# Pairing a minibinder with an ABM domain

The starting design is a 77-residue minibinder that lays one helix and one strand against an ABM domain-containing protein from Verrucomicrobiota. All structures and effects on binding described here are computed estimates, and none has been measured.

Target: MTTAKPVIVHAGLRVKDGAADEFIKLASSVVEETRKEPGCVRYQLLQDVFDRQTFYFFEEYADENAYQEHRTKPYMTAFRPERERLLDKYLGVRIMSERFIS

Starting design: MEIIDLEKVFDSFDDMFDFLYSLFREVTKDAPDRYFDIENISDDEYELYFSTNYSIKLSAKIYKRDGKYRARIERRR

A model of the two together, with the target as the first chain:
């Protein structure tokens, strides 16, 4: 018996000047598909209020297997080269475990 | 496995992430708490840090050049 450990992913990136609308369209399709995954607890595309080229993904998966399944989905494979084409730079990616004390 | 002073070049951030995270999973497989972080520290530089319950730590300096990412991975005490 294994206690599930949620996987929390925070990622940030900045897109090229003029690319925000196209990025939102492409990424929104990914958000829609990802939210259908049984192991996806949360998947949000966020845009900075002031710097409109800056985006964040806030993601949560039920466990590591769920996260790995997400990464191999066809829509993720298709998205990555399009994301790279629109990208100015990655801001980072942080992967964390939930911590609490009952 | 021992990873000390490994240097690799990746064609994309995603290829680099897949390699580094796969390595992280292998090394930290049984750890109850794990931390993995790649941060942009300047226009062309990123820094990787990952650790577990203070037992295993790895870091990498990452440089982006000509659309490629060069990572130098070091084991930390």
């Amino acid at each position: 018996m294994t206690t599930a450990k949620p996987v929390i992913v925070h990622a940030g990136l900045r897109v090229k000047d003029g690319a925000a609308d196209e990025f939102i369209k492409l990424a929104s399709s990914v958000v829609e598909e990802t939210r259908k995954e049984p192991g996806c607890v949360r998947y949000q595309l966020l845009q900075d209020v002031f710097d409109r080229q800056t985006f964040y993904f806030f993601e949560e998966y039920a466990d590591e297997n769920a996260y790995q399944e997400h990464r191999t989905k066809p829509y993720m494979t298709a998205f990555r080269p399009e994301r790279e084409r629109l990208l100015d730079k990655y801001l980072g990616v942080r992967i964390m475990s939930e911590r609490f004390i009952s | 496995m021992e990873i000390i002073d490994l240097e690799k070049v990746f064609d994309s951030f995603d290829d680099m992430f897949d390699f580094l995270y796969s390595l992280f999973r292998e090394v930290t497989k049984d750890a109850p708490d794990r931390y993995f972080d790649i941060e942009n520290i300047s226009d062309d530089e990123y820094e990787l840090y990952f650790s577990t319950n203070y037992s295993i730590k790895l870091s990498a300096k990452i440089y982006k050049r000509d659309g490629k990412y060069r990572a130098r991975i070091e084991r930390r005490r």

The binder's second strand pairs with a target strand, with backbone hydrogen bonds from F36, I38 and N40 to target I95, V93 and L91, respectively. Its first helix sets F13, F17 and Y21 against a largely nonpolar patch formed by target Y67, Y90, V93 and I95. Salt bridges surround this center: binder D14, D18, D33, D37, E39 and D43 meet basic target residues, while binder R25 and R34 meet target E64.

Each variant is built from, and compared with, the best design so far, called the working design. Residues belong to the binder unless marked as the target's.

## 1. R25L

R25L, in the first helix, is predicted to leave binding about the same. The arginine forms a salt bridge with target E64 and rests against target Q68. Leucine keeps only nonpolar contact with target E64, and R34 also loses its bridge to that residue. These charge pairs appear dispensable in this setting, but the change is not adopted.

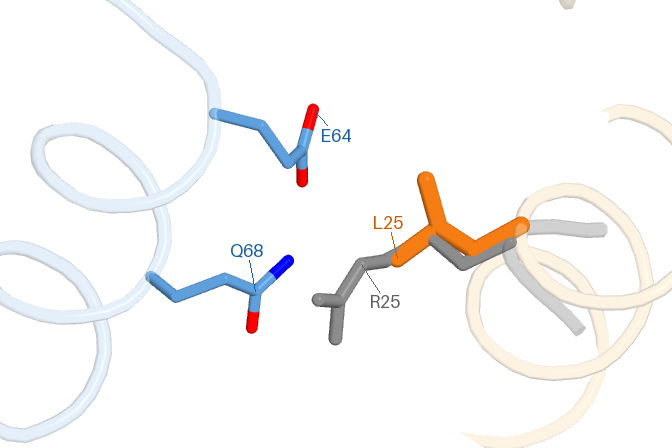
R25L beside target E64 and Q68, with the old side chain in gray, the new one in orange and target residues in blue. Here and below, any dashes link polar atoms that lie close in one sampled model; the text goes by what most predictions agree on, which may be fewer bonds.

## 2. R34F, I38S and Y46V

Together, R34F, I38S and Y46V are expected to hurt. The variant cannot be placed reliably on the target, and it is dropped. Phenylalanine cannot reproduce the R34 salt bridge to target E64, serine shrinks a residue in the paired strand, and valine lacks the hydroxyl that Y46 offers to the backbone of target Y90. Any of these could contribute.

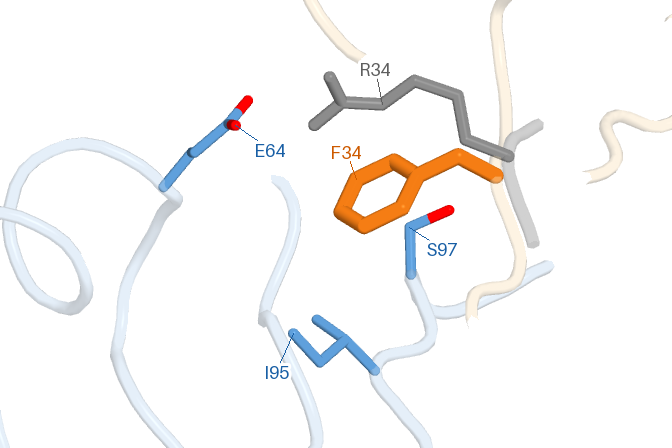
R34F with target E64, I95 and S97.

## 3. F13S, Y21F and F36Q

Combining F13S, Y21F and F36Q is predicted to destabilize the complex severely, leaving its geometry uncertain. F13 normally covers target Y90 and V93, F36 lies against target I95, and the Y21 hydroxyl bonds to target E64. Losing that hydroxyl and two aromatic rings at once plausibly strips too much from the interface. None is kept.

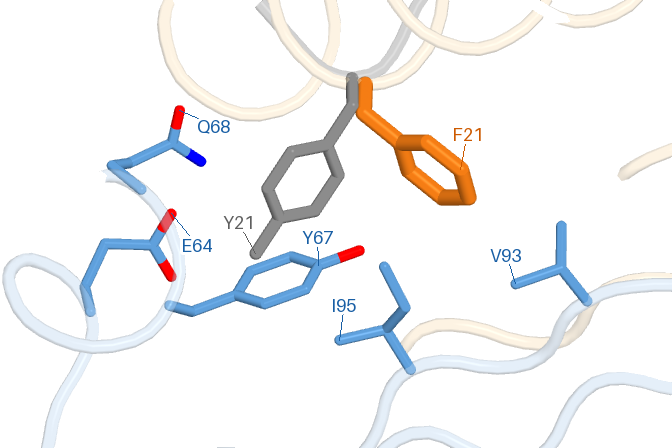
Y21F, laid onto the earlier design's pose, with target E64, Y67, Q68, V93 and I95.

## 4. F13W

With F13W, the design is expected to be a stronger binder. This helix position touches target Y90 and V93 as phenylalanine, but only Y90 as tryptophan, while N40 gains a hydrogen bond to target K89. The broader indole ring may fit better against the target tyrosine, although the contacts alone do not establish that. The variant becomes the working design.

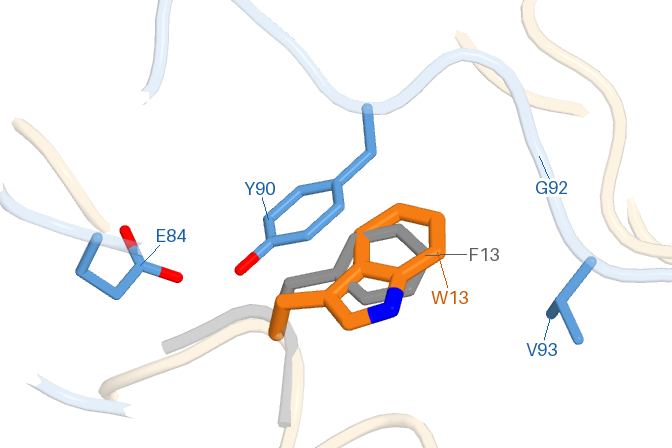
F13W with target E84, Y90, G92 and V93.

## 5. F36L

F36L makes little difference to predicted binding. Leucine preserves both the backbone hydrogen bond and the side-chain contact with target I95, and nearby contacts shift modestly. A sizable aliphatic group therefore seems to serve about as well as a ring at this strand position. The working design retains F36.

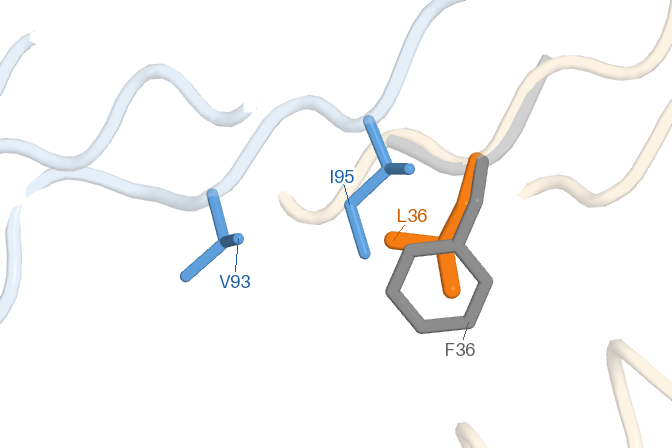
F36L with target V93 and I95.

## 6. W13F, F17M and D43Y

The set W13F, F17M and D43Y is predicted to diminish binding sharply, and no dependable arrangement of the complex emerges. It undoes the tryptophan, replaces the ring lying against target R71, V93 and I95 with a flexible chain, and removes the charge that pairs with target K89. The starting design docks with F13, so the reversal alone is unlikely to explain this. The set is discarded.

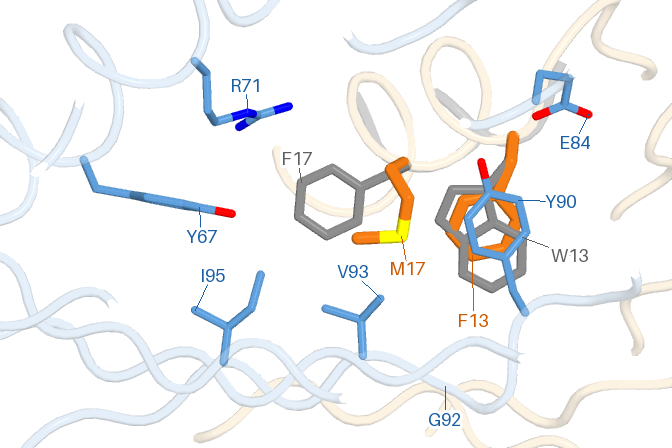
F17M and W13F with target Y67, R71, E84, Y90, G92, V93 and I95.

## 7. D14N, Y21T and D33V

A variant carrying D14N, Y21T and D33V is expected to be a much weaker binder, and its position on the target is unresolved. It gives up the acids that pair with target R80 and R83 (D14) and R99 (D33). Threonine is also probably too short to span target E64, Y67 and I95 as Y21 does. These costs cannot be separated, and none of the changes is retained.

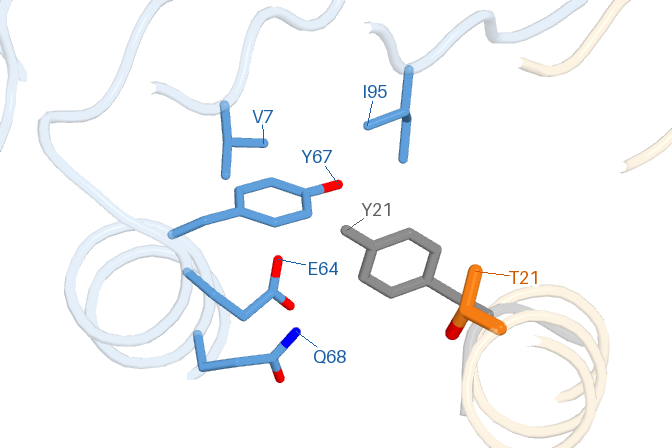
Y21T, laid onto the earlier design's pose, with target V7, E64, Y67, Q68 and I95.

## 8. R34K

Predicted binding is essentially unchanged by R34K. In the current working design, this strand arginine only grazes the target, and lysine likewise just brushes target I95 and S97. A swap that preserves charge at a lightly engaged position probably has little to alter. R34 stays for now.

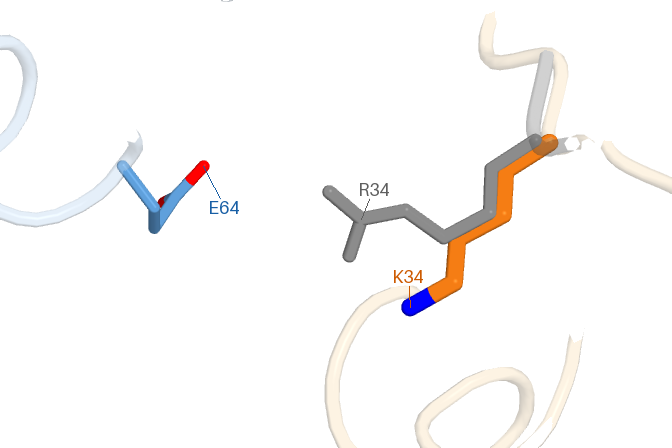
R34K near target E64.

## 9. F17Q, F36R and D37E

F17Q, F36R and D37E together are predicted to make the design bind far more weakly, and they are set aside. Q17 gains a hydrogen bond to target Y67 but loses contact with target R71 and I95. R36 keeps its backbone bond to target I95 without the side-chain contact, and Y35 disengages from target R94. Since E37 preserves the salt bridge to target R94, the likelier cause is the exchange of both central rings for polar chains.

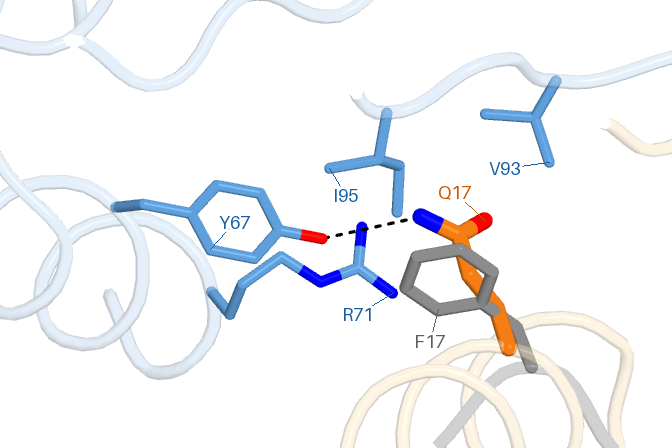
F17Q with target Y67, R71, V93 and I95.

## 10. S12T, F24Y and L58V

S12T, F24Y and L58V are jointly expected to help, and all three enter the working design. They lie in a loop, the first helix and the fourth strand, and none makes lasting contact with the target before or after. W13 gains contact with target V93 while I38 loses it. An adjustment within the binder's own fold is possible, but the interface contacts do not explain the gain.

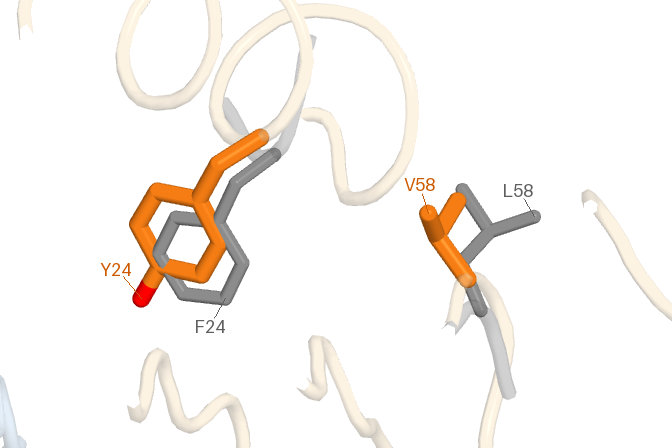
F24Y and L58V, with no target residue close enough to be drawn.

## 11. W13L

W13L is predicted to diminish binding greatly. Leucine still reaches target Y90 but not V93, and the backbone bond between N40 and target L91 disappears, although F36 and I38 gain contact with target V93. With tryptophan favored over phenylalanine and leucine far behind tryptophan, this site appears to need a broad aromatic surface. W13 remains.

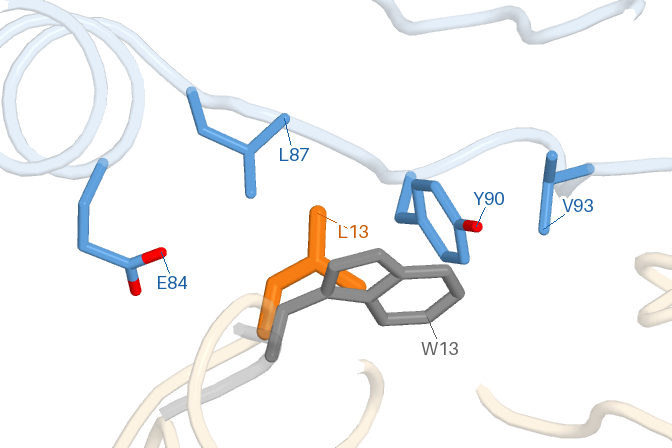
W13L with target E84, L87, Y90 and V93.

## 12. D14E

D14E is expected neither to help nor to hurt appreciably. The longer acid keeps the salt bridges from the helix to target R80 and R83, adds one to target R71, and no longer sits close to the like charge of target E84. These apparent improvements bring no clear benefit, perhaps because exposed charge pairs compete with water. The change is not carried forward.

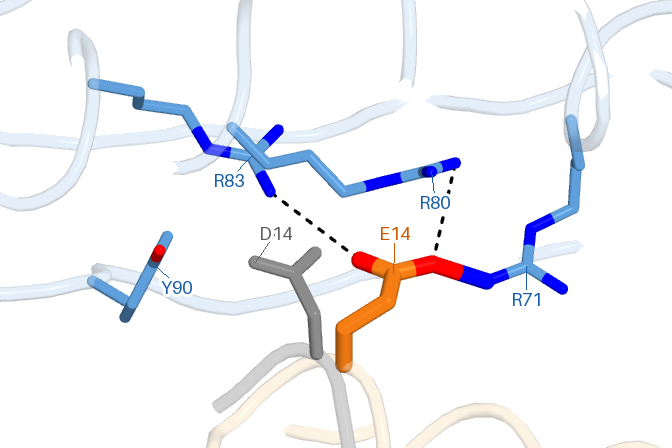
D14E with target R71, R80, R83 and Y90.

## 13. P32D, F36L and D37E

With P32D, F36L and D37E, predicted binding stays about level. The loop proline only skims the target, whereas aspartate forms a salt bridge with target K5. L36 maintains the contacts with target I95, and E37 the bridge to target R94. The strand thus seems to tolerate conservative replacements, but the working design is unchanged.

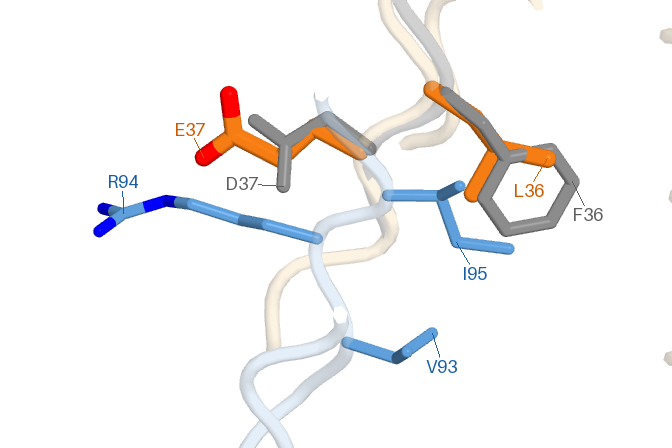
F36L and D37E with target V93, R94 and I95.

## 14. P32H

P32H has no clear predicted effect. Residue 32 now makes a backbone hydrogen bond to target K5, and Y21 gains contact with target Q68. As with the preceding variant, a new link from this peripheral loop appears to be worth little. The proline stays.

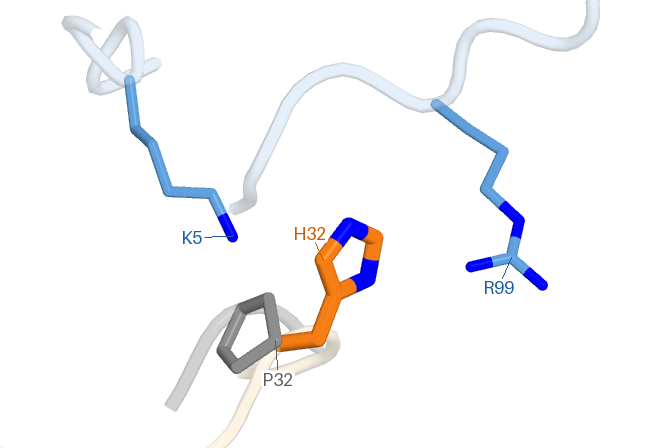
P32H with target K5 and R99.

## 15. F36E

F36E is predicted to destabilize the complex greatly, with no trustworthy placement of the binder. Glutamate would put a charge where the ring covers target I95, and shielding a carboxylate from water without a partner is costly. Given that leucine is tolerated, the position probably needs nonpolar bulk. The change is rejected.

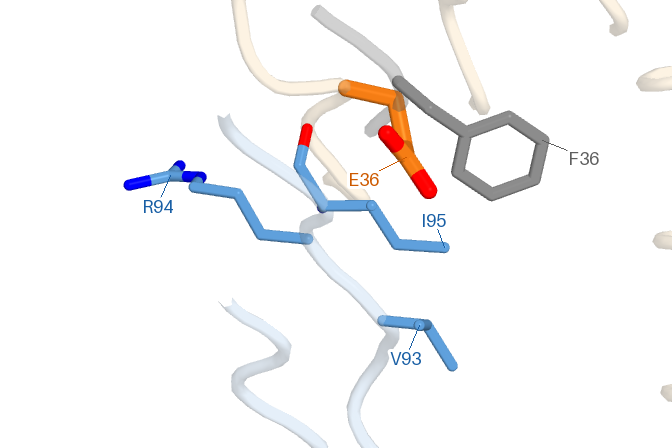
F36E, laid onto the earlier design's pose, with target V93, R94 and I95.

## 16. D43L

The D43L variant is predicted to bind more weakly. The loop aspartate pairs with target K89, which leucine scarcely reaches. At the other end of the strand, D33 also switches its salt bridge from target R99 to K5. Losing the complementary charge beside target K89 is the simplest explanation, and D43 is retained.

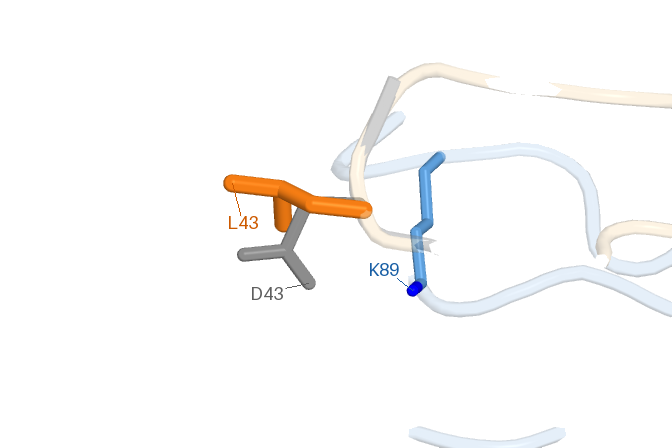
D43L beside target K89.

## 17. R34Y, Y35L and E39Y

Changing the paired strand with R34Y, Y35L and E39Y is expected to hurt. The tyrosines forfeit salt bridges to target E64 (from R34) and R94 (from E39). L35 still touches target R94 but loses the hydrogen bond to it and the contact with target M96. Charged and hydrogen-bonding groups seem better suited to these partners, though no single change can be blamed. All three are dropped.

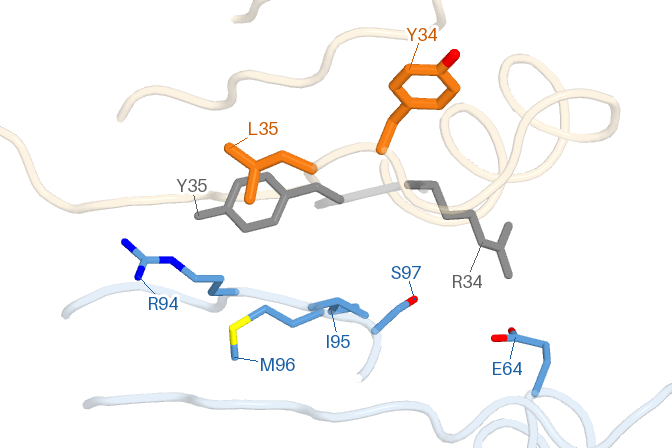
Y35L and R34Y with target E64, R94, I95, M96 and S97.

## 18. F17H, R34K and D37E

The combination of F17H, R34K and D37E is predicted to boost binding and becomes the working design. H17 gives up contact with target I95 but stays against target R71 and V93 and adds a hydrogen bond to target Y67. K34 and E37 preserve the bridges to target E64 and R94, respectively. Elsewhere, D14 reaches target R71 and R25 bonds to target N65, while E39 loses its bridge.

Histidine is a plausible source of the gain, since it offers a flat ring as well as the hydrogen bond that glutamine made. It is never tested alone, however, so the credit belongs to the group.

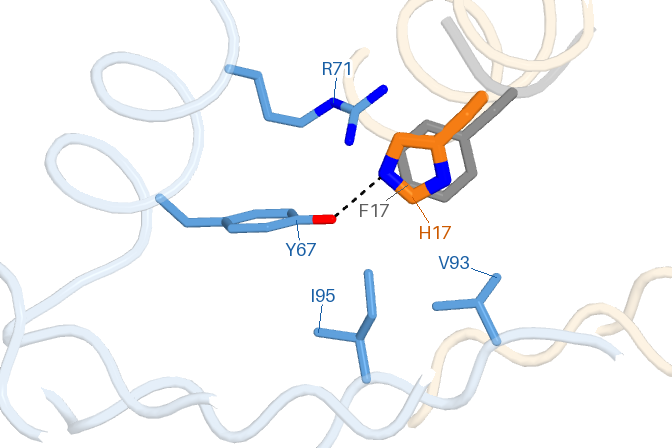
F17H with target Y67, R71, V93 and I95.

## 19. R25L

Applied to this working design, R25L is expected to give a weaker binder. The arginine now hydrogen-bonds to target N65 and Q68 as well as bridging to target E64. Leucine merely touches target E64, and contacts made by H17, Y21 and K34 also lapse. A change that was neutral in the starting design thus carries a cost here, probably because the arginine has acquired more partners. R25 stays.

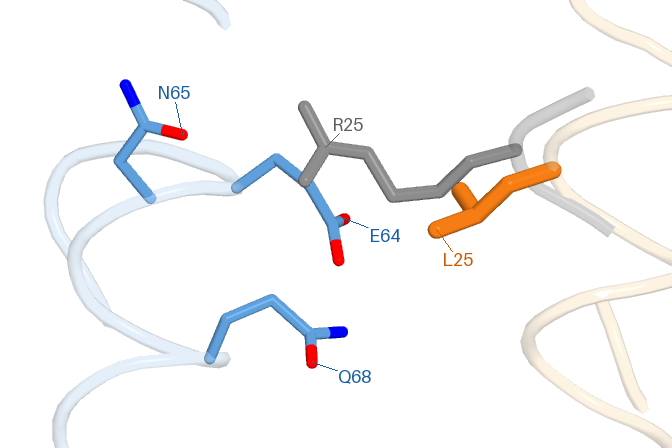
R25L with target E64, N65 and Q68.

## What the target wants from a binder

The best design overall is variant 18, which carries S12T, F13W, F17H, F24Y, R34K, D37E and L58V. It is predicted to bind far more tightly than the starting design, with a confidently modelled interface.

Final design: MEIIDLEKVFDTWDDMHDFLYSLYREVTKDAPDKYFEIENISDDEYELYFSTNYSIKVSAKIYKRDGKYRARIERRR

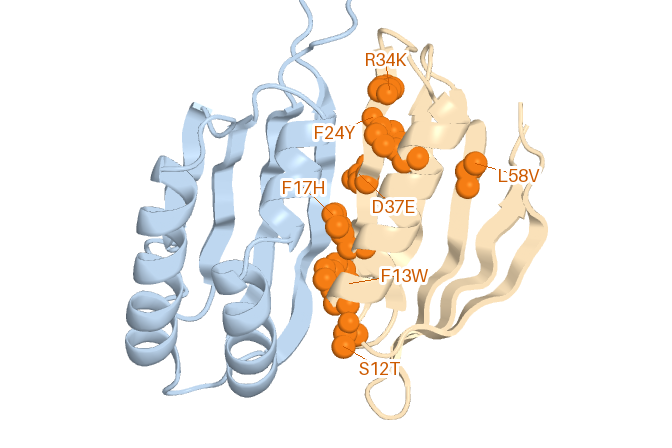
The final complex, with the target in pale blue, the binder in pale orange and the side chains that differ from the start as orange spheres.

The predictions favor a binder that pairs residues 36, 38 and 40 with the backbone of target I95, V93 and L91 and covers the adjoining nonpolar patch. Position 13 does best with tryptophan against target Y90, and position 36 needs a large hydrophobic side chain, phenylalanine or leucine, against target I95. The best design also keeps Y21 over target Y67 and I95, Y46 beside target Y90, and a polar ring at 17 that bonds to target Y67, although these choices are not tested singly.

Around that center, the predictions favor complementary charge: an acid at 43 for target K89 and, in the final setting, arginine at 25 for target E64, N65 and Q68. Acids at 14, 18, 33 and 37 face target arginines, and a base at 34 faces target E64. The changes to avoid are a smaller aliphatic residue at 13, a charge at 36, and the loss of several central rings or surrounding charges at once. Extra polar links from positions 14 or 32 offer little predicted gain.